Nanobody mutations at the surface of GpW

The most distinctive residue at this site is a methionine, the very first in the target chain, which sits near a pair of helices and a β-hairpin. The target is GpW from Alphaproteobacteria, and the binder is a nanobody. All structures and effects here come from comparing computed interfaces, with nothing measured.

Target sequence: MTLIELKARHSALLAARYSGTRSVSYDGKSVTYGSDAEMAAAIADIERRIAAMERGPGRIFRPHAVKDL

Starting nanobody: QVQLVESGGGLVQAGGSLRLSCAASGRTSSINAIGWFRQAPGKEREIVGAIAWRKSITYYADSVRGRVTISRDYAQNTVYLQMNSLKPEDTAVYYCAADLAPTSFLGLGEGYYDYWGQGTQVTVSS

Modelled complex:
Amino acid sequence: MTLIELKARHSALLAARYSGTRSVSYDGKSVTYGSDAEMAAAIADIERRIAAMERGPGRIFRPHAVKDL
Amino acid sequence: QVQLVESGGGLVQAGGSLRLSCAASGRTSSINAIGWFRQAPGKEREIVGAIAWRKSITYYADSVRGRVTISRDYAQNTVYLQMNSLKPEDTAVYYCAADLAPTSFLGLGEGYYDYWGQGTQVTVSS
């Protein structure tokens, strides 16, 4: 799954959740979630995956130091 | 590491019903979703619907929405596709497929699915 696809799904889930629905449309298809808790879990999973992809494989983790600036 | 076997296909008249079964074996605890796909003669394989294995997340394609239901039997490691109000355009080979990715969303294309059954023929006569 690409970063663009993940961000699109993230936006679709947020929009559906703020509208109070459990039907989320992505890729032109409507997916049904059984609860708000499952939608919240999907949002958290997507956010984690986006963060991982923006770091990239083998990227240096930043310690809490400013020396590399 | 996962084997899938479809069964329940056959010949049925338009307006009839059919229940397909997808029996999973092997490392079934690793399955996160089951998808049902079909391929009609001369057409590309398309998703019919999908269900998460351990969550309440479902998808049904518009062409079958309201006419199909996917359900699970954890004790038998089996997923069912109940099809009602069948039409001649539902004629296809039906496949089940397993997605083992640890995710909270459904893959809606065949590229998300790692393991596939051999398929079962469904023929709907007019």

Numbering runs sequentially along each chain, with no antibody scheme. Mutations are always in the nanobody, and each variant is compared with its parent, the best design so far.

1. K55->R/T58->L/G107->Q changes two CDR2 residues and one in CDR3. The starting design has no reliable pose, so there are no old contacts to describe. The variant is probably a far better binder and becomes the parent. L58 now forms a backbone hydrogen bond with the target's strand residue T32, while R55 grazes target E38 and A41, and Q107 brushes target M1. CDR2 appears to pair with the hairpin's edge, though no single mutation can take the credit.

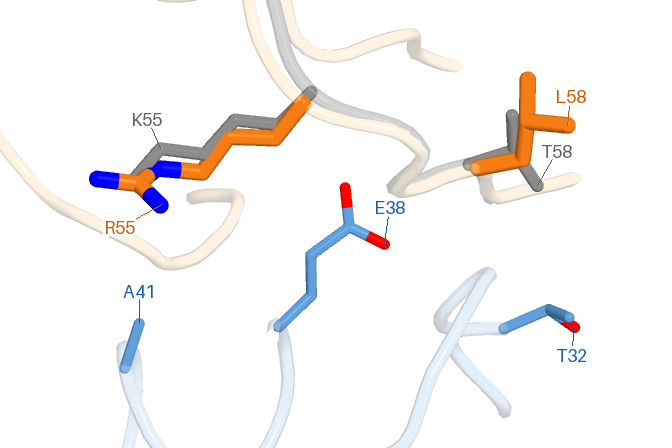
T58->L and K55->R beside target T32, E38 and A41, with old side chains gray, new ones orange and target residues blue. Only one of the repeated predictions is pictured each time, with dashes for its possible hydrogen bonds; a bond that most other predictions lack is treated as absent in the text.

2. S56->N alters a CDR2 residue whose backbone hydrogen-bonds to target G34 and E38. The predicted interface is worse than the parent's, so serine stays. Asparagine retains both bonds and adds packing against G34, which leaves the loss unexplained by the contacts.

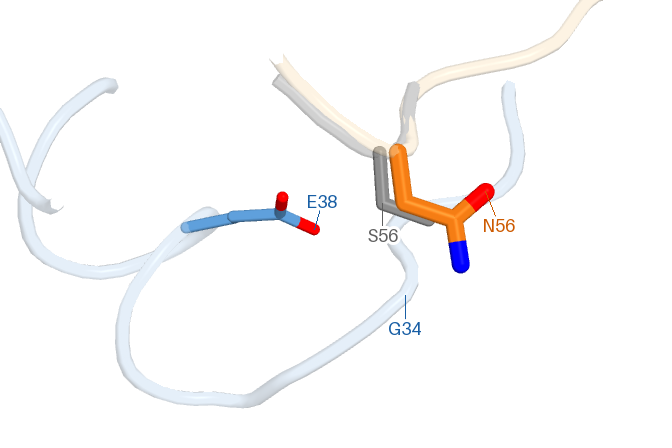
S56->N with target G34 and E38.

3. L58->I swaps isomers where the binder's backbone pairs with target T32. This one is a drop, predicted to bind far worse. No dependable pose remains. Isoleucine branches right beside the backbone, as the original threonine does, and that shape may fit poorly here even though such residues usually suit strands.

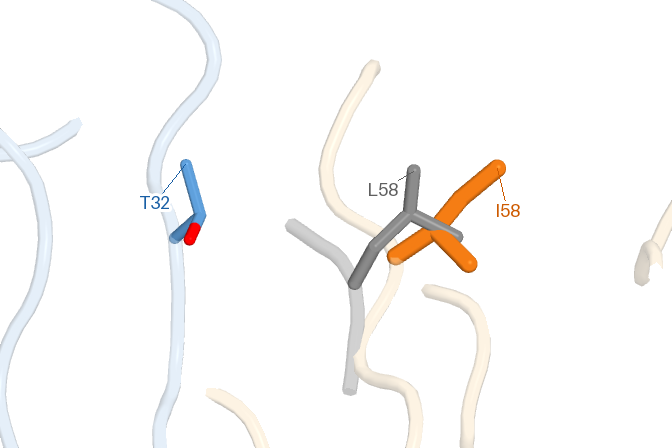
L58->I with target T32.

4. R55->G/I57->P/Y59->R reworks CDR2, where R55 skims target E38 and A41, I57 rests on target Y33, and Y59 covers target K29, S30 and V31. The result is probably a far worse binder, with no trustworthy placement. Proline could distort the paired strand, and arginine would bring positive charge near the target's K29, but the three effects cannot be separated.

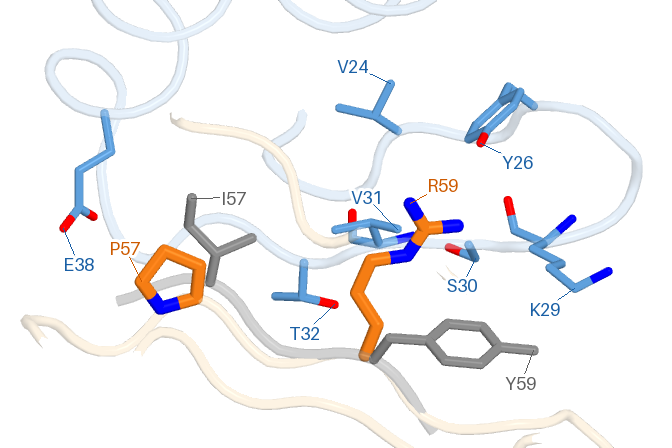
Y59->R and I57->P laid onto the parent's pose, with target V24, Y26, K29, S30, V31, T32 and E38.

5. T103->S removes a methyl group from a CDR3 residue in light contact with target D45 and R49. The modelled interface is about equal to the parent's, and threonine is retained. Serine makes the same faint contacts, while binder L106 and Q107 settle against target V31 and M1, respectively. The methyl seems to contribute little.

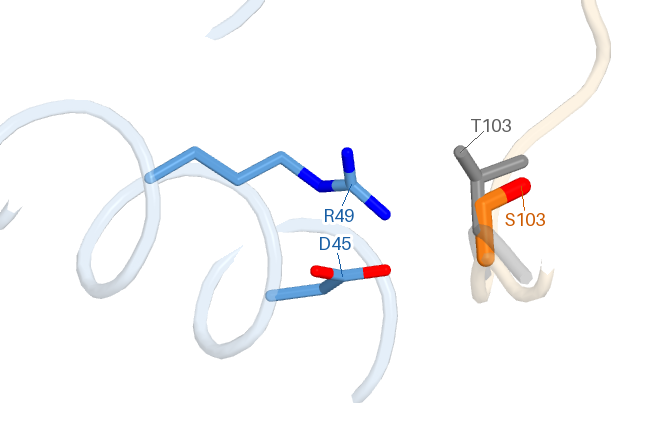
T103->S with target D45 and R49.

6. L58->T/T103->L/L106->F restores the original residue opposite target T32, changes the one grazing target D45 and R49, and replaces a leucine whose backbone bonds to target R9. The variant is dropped, with far weaker binding expected. Its pose is unresolved. That fits the suspicion about β-branching at 58, although either bulkier CDR3 residue could also be responsible.

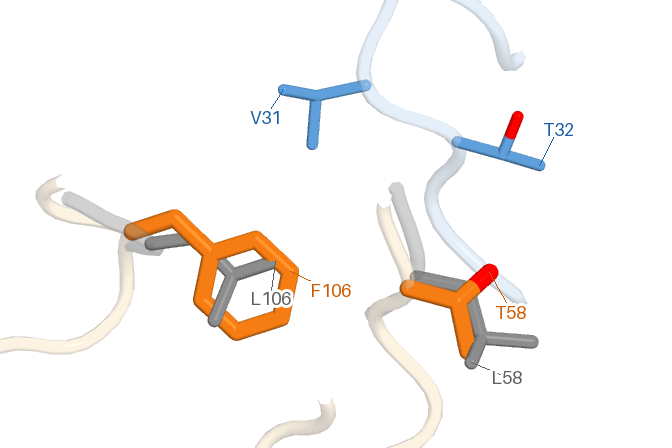
L106->F and L58->T with target V31 and T32.

7. S104->A takes the hydroxyl off a CDR3 residue that lies against A41 and D45 on a target helix and bonds to D45 through its backbone. It is probably a better binder, and A104 is carried forward. The contacts are unchanged, since the hydrogen bond needs no side chain. A plain methyl may suit this close approach because it avoids partly burying a polar group.

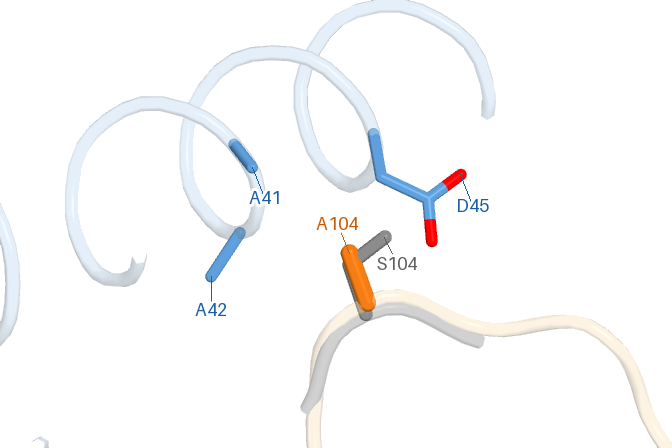
S104->A with target A41, A42 and D45.

8. A104->E puts a longer, acidic side chain in place of that methyl against target A41 and D45. The computed interface is far worse than the parent's, so alanine stays. Both the packing and the backbone bond survive. The likely trouble is crowding, together with a negative charge next to the target's D45.

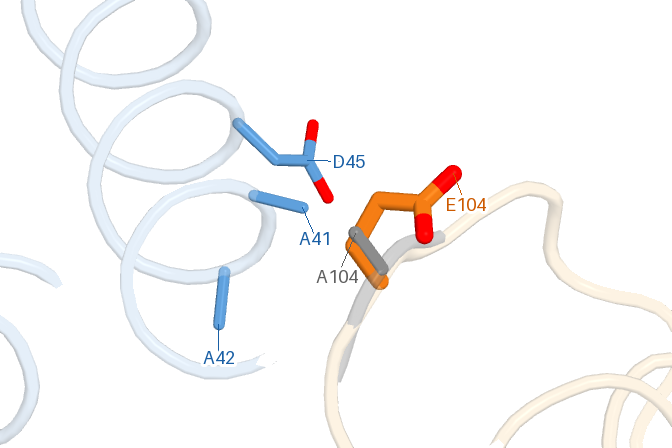
A104->E with target A41, A42 and D45.

9. A104->I places a branched hydrocarbon at the same contact with target A41 and D45. The variant is discarded, as it is predicted to bind far worse. It has no convincing pose. Since uncharged isoleucine fares badly too, limited room is a better common explanation at 104 than charge alone.

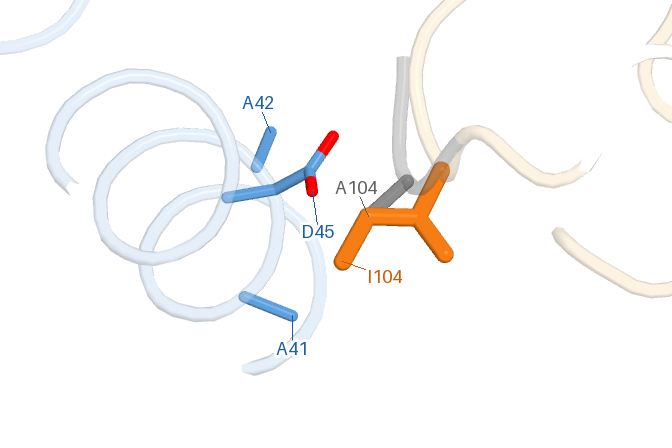
A104->I with target A41, A42 and D45.

10. S56->G/T103->V/Y112->F touches both loops. S56 bonds through its backbone to target G34 and E38, T103 brushes target D45 and R49, and Y112 lies against target M1 and hydrogen-bonds to its backbone. This is probably a far worse binder, and its placement is uncertain. Phenylalanine lacks tyrosine's hydrogen-bonding hydroxyl and glycine may loosen CDR2, but none of the mutations is tested alone.

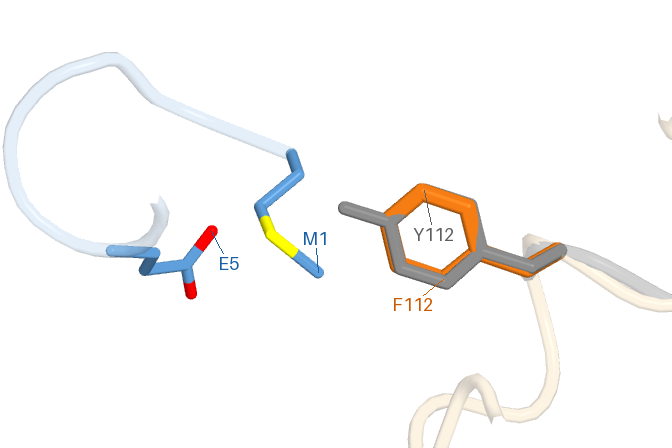
Y112->F laid onto the parent's pose, with target M1 and E5.

11. R55->F puts an aromatic ring where arginine only just reaches target E38 and A41. The interface is likely worse than the parent's, and R55 remains. Phenylalanine does pack against E38, but it cannot complement that residue's negative charge. Arginine may offer an electrostatic benefit despite its light contact.

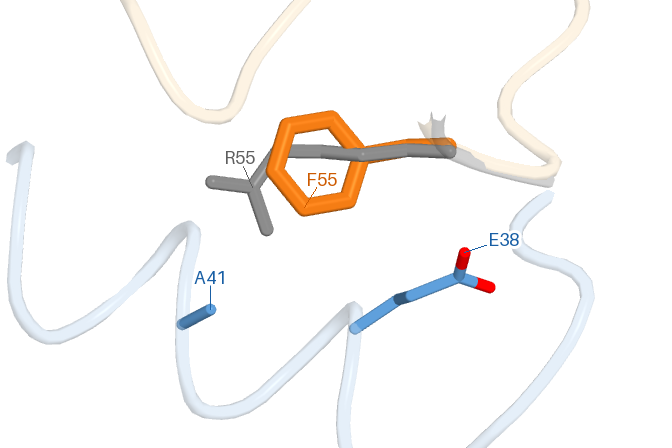
R55->F with target E38 and A41.

12. R55->N shortens and neutralizes the same side chain near target E38 and A41. Drop this one, since its predicted binding is far worse. No clear pose emerges. Polarity alone seems insufficient, and reach and charge may both count. The starting design has lysine here, so a positive charge does not guarantee a pose.

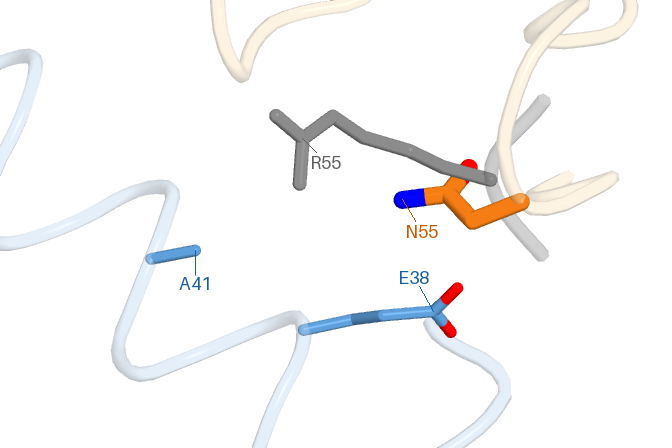
R55->N laid onto the parent's pose, with target E38 and A41.

13. S56->Q lengthens the residue whose backbone bonds to target G34 and E38. It is probably a neutral change and is not adopted. Glutamine preserves both bonds and adds packing on E38. With asparagine worse and glutamine tolerated, size alone cannot be the rule. The longer linker may let the amide sit more comfortably.

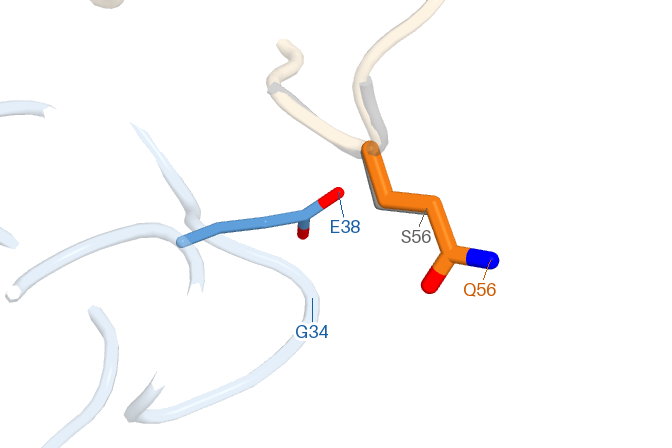
S56->Q with target G34 and E38.

14. Q107->F replaces a CDR3 residue at the fringe of target M1 and R9. The predicted interface roughly matches the parent's, so glutamine stays. The ring packs on M1, a reasonable partner for an aromatic group, but no longer reaches R9. This position seems to accept quite different chemistry.

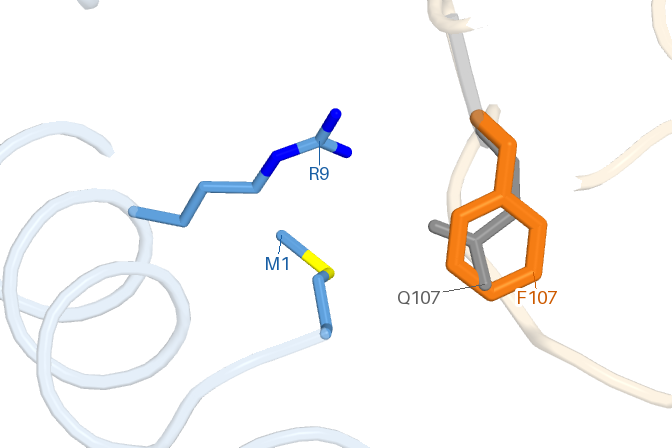
Q107->F with target M1 and R9.

15. F105->Y adds a hydroxyl to a CDR3 ring nestled among target M1, R9, D45, I46 and R49. The variant is set aside, with weaker binding predicted. Tyrosine keeps those contacts apart from R9. The pocket, lined by methionine, isoleucine and the aliphatic parts of charged residues, may have no good place for a polar tip.

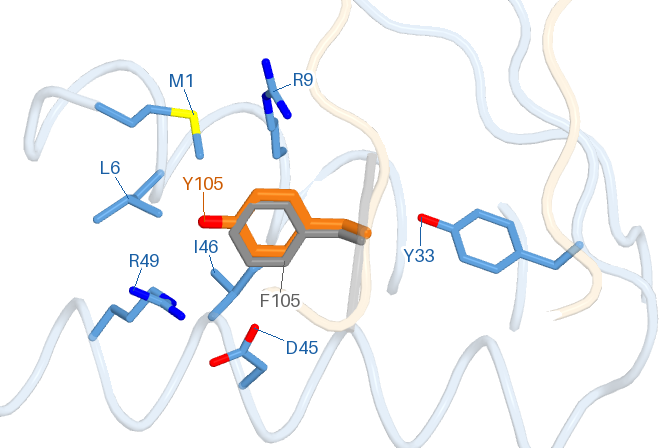
F105->Y with target M1, L6, R9, Y33, D45, I46 and R49.

16. Y59->L shrinks the CDR2 residue spread over target K29, S30 and V31. It is probably a better binder and becomes the parent. Leucine packs only on V31, but the nanobody framework now joins in: I47 meets target K29, while Y60 and D62 form backbone hydrogen bonds with target S30 and G28, respectively. The smaller side chain plausibly lets the chains come closer and extend their strand pairing.

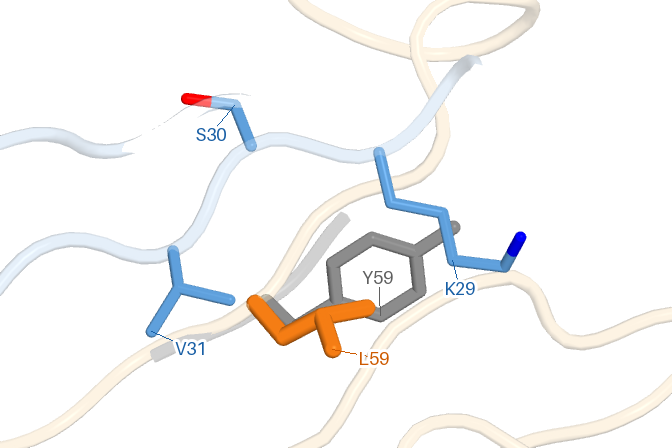
Y59->L with target K29, S30 and V31.

17. R55->H/I57->L/A104->W changes the residues that respectively graze target E38 and A41, rest on target Y33, and sit against target A41 and D45. The computed interface is far worse than the parent's, and the variant is not kept. H55 only brushes E38, L57 adds contact with E38, and W104 adds target A42. Elsewhere, binder L59 gains target K29 while binder L108 loses target R9. Bulk at 104 and reduced charge at 55 are both suspects, but neither is isolated.

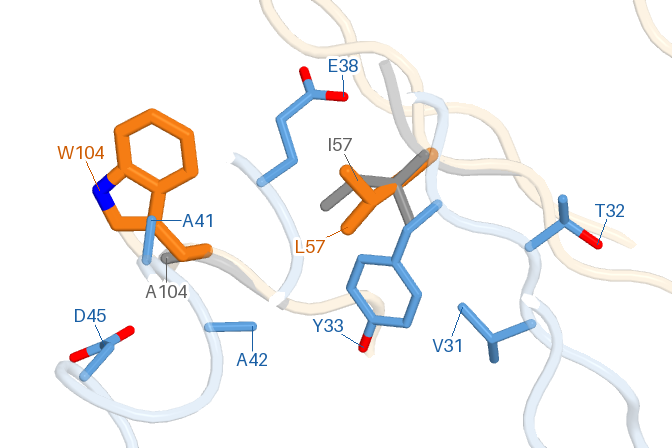
A104->W and I57->L with target V31, T32, Y33, E38, A41, A42 and D45.

The best design overall is variant 16, carrying K55->R/T58->L/Y59->L/S104->A/G107->Q. It has a confidently modelled interface and is predicted to bind far better than the start.

Final nanobody: QVQLVESGGGLVQAGGSLRLSCAASGRTSSINAIGWFRQAPGKEREIVGAIAWRRSILLYADSVRGRVTISRDYAQNTVYLQMNSLKPEDTAVYYCAADLAPTAFLQLGEGYYDYWGQGTQVTVSS

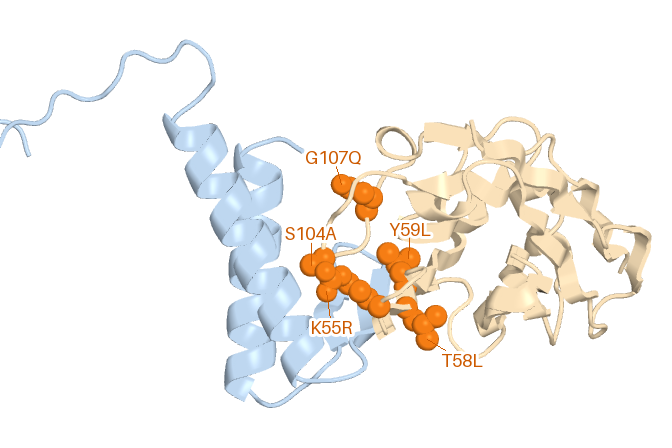
The whole final complex, with the target pale blue, the binder pale orange and side chains that differ from the start as orange spheres.

The predictions favor a binder that pairs with the target's exposed strand edge. Binder S56, L58, Y60 and D62 make backbone bonds to target G34, T32, S30 and G28, respectively, with binder I57 on target Y33. Leucine is preferred to isoleucine at 58, and to tyrosine at 59, over target V31. Position 55 does best with arginine near target E38, and 56 accepts serine or glutamine.

On the helices, the predictions favor a tiny nonpolar residue at binder 104, against target A41 and D45, and phenylalanine at 105, among target M1, D45, I46 and R49. Around them, the backbones of binder P102 and L106 bond to target R49 and R9, respectively. Binder L108 packs on target R9 and Y26, and binder Y112 covers target M1 and bonds to target E5. There is some freedom at 107, and 103 takes serine or threonine.

The changes to avoid, on these predictions, are bulk or negative charge at 104, a hydroxyl on the 105 ring, β-branching at 58, asparagine at 56 and an uncharged residue at 55. Extra side-chain packing alone is a poor guide to predicted binding on this target.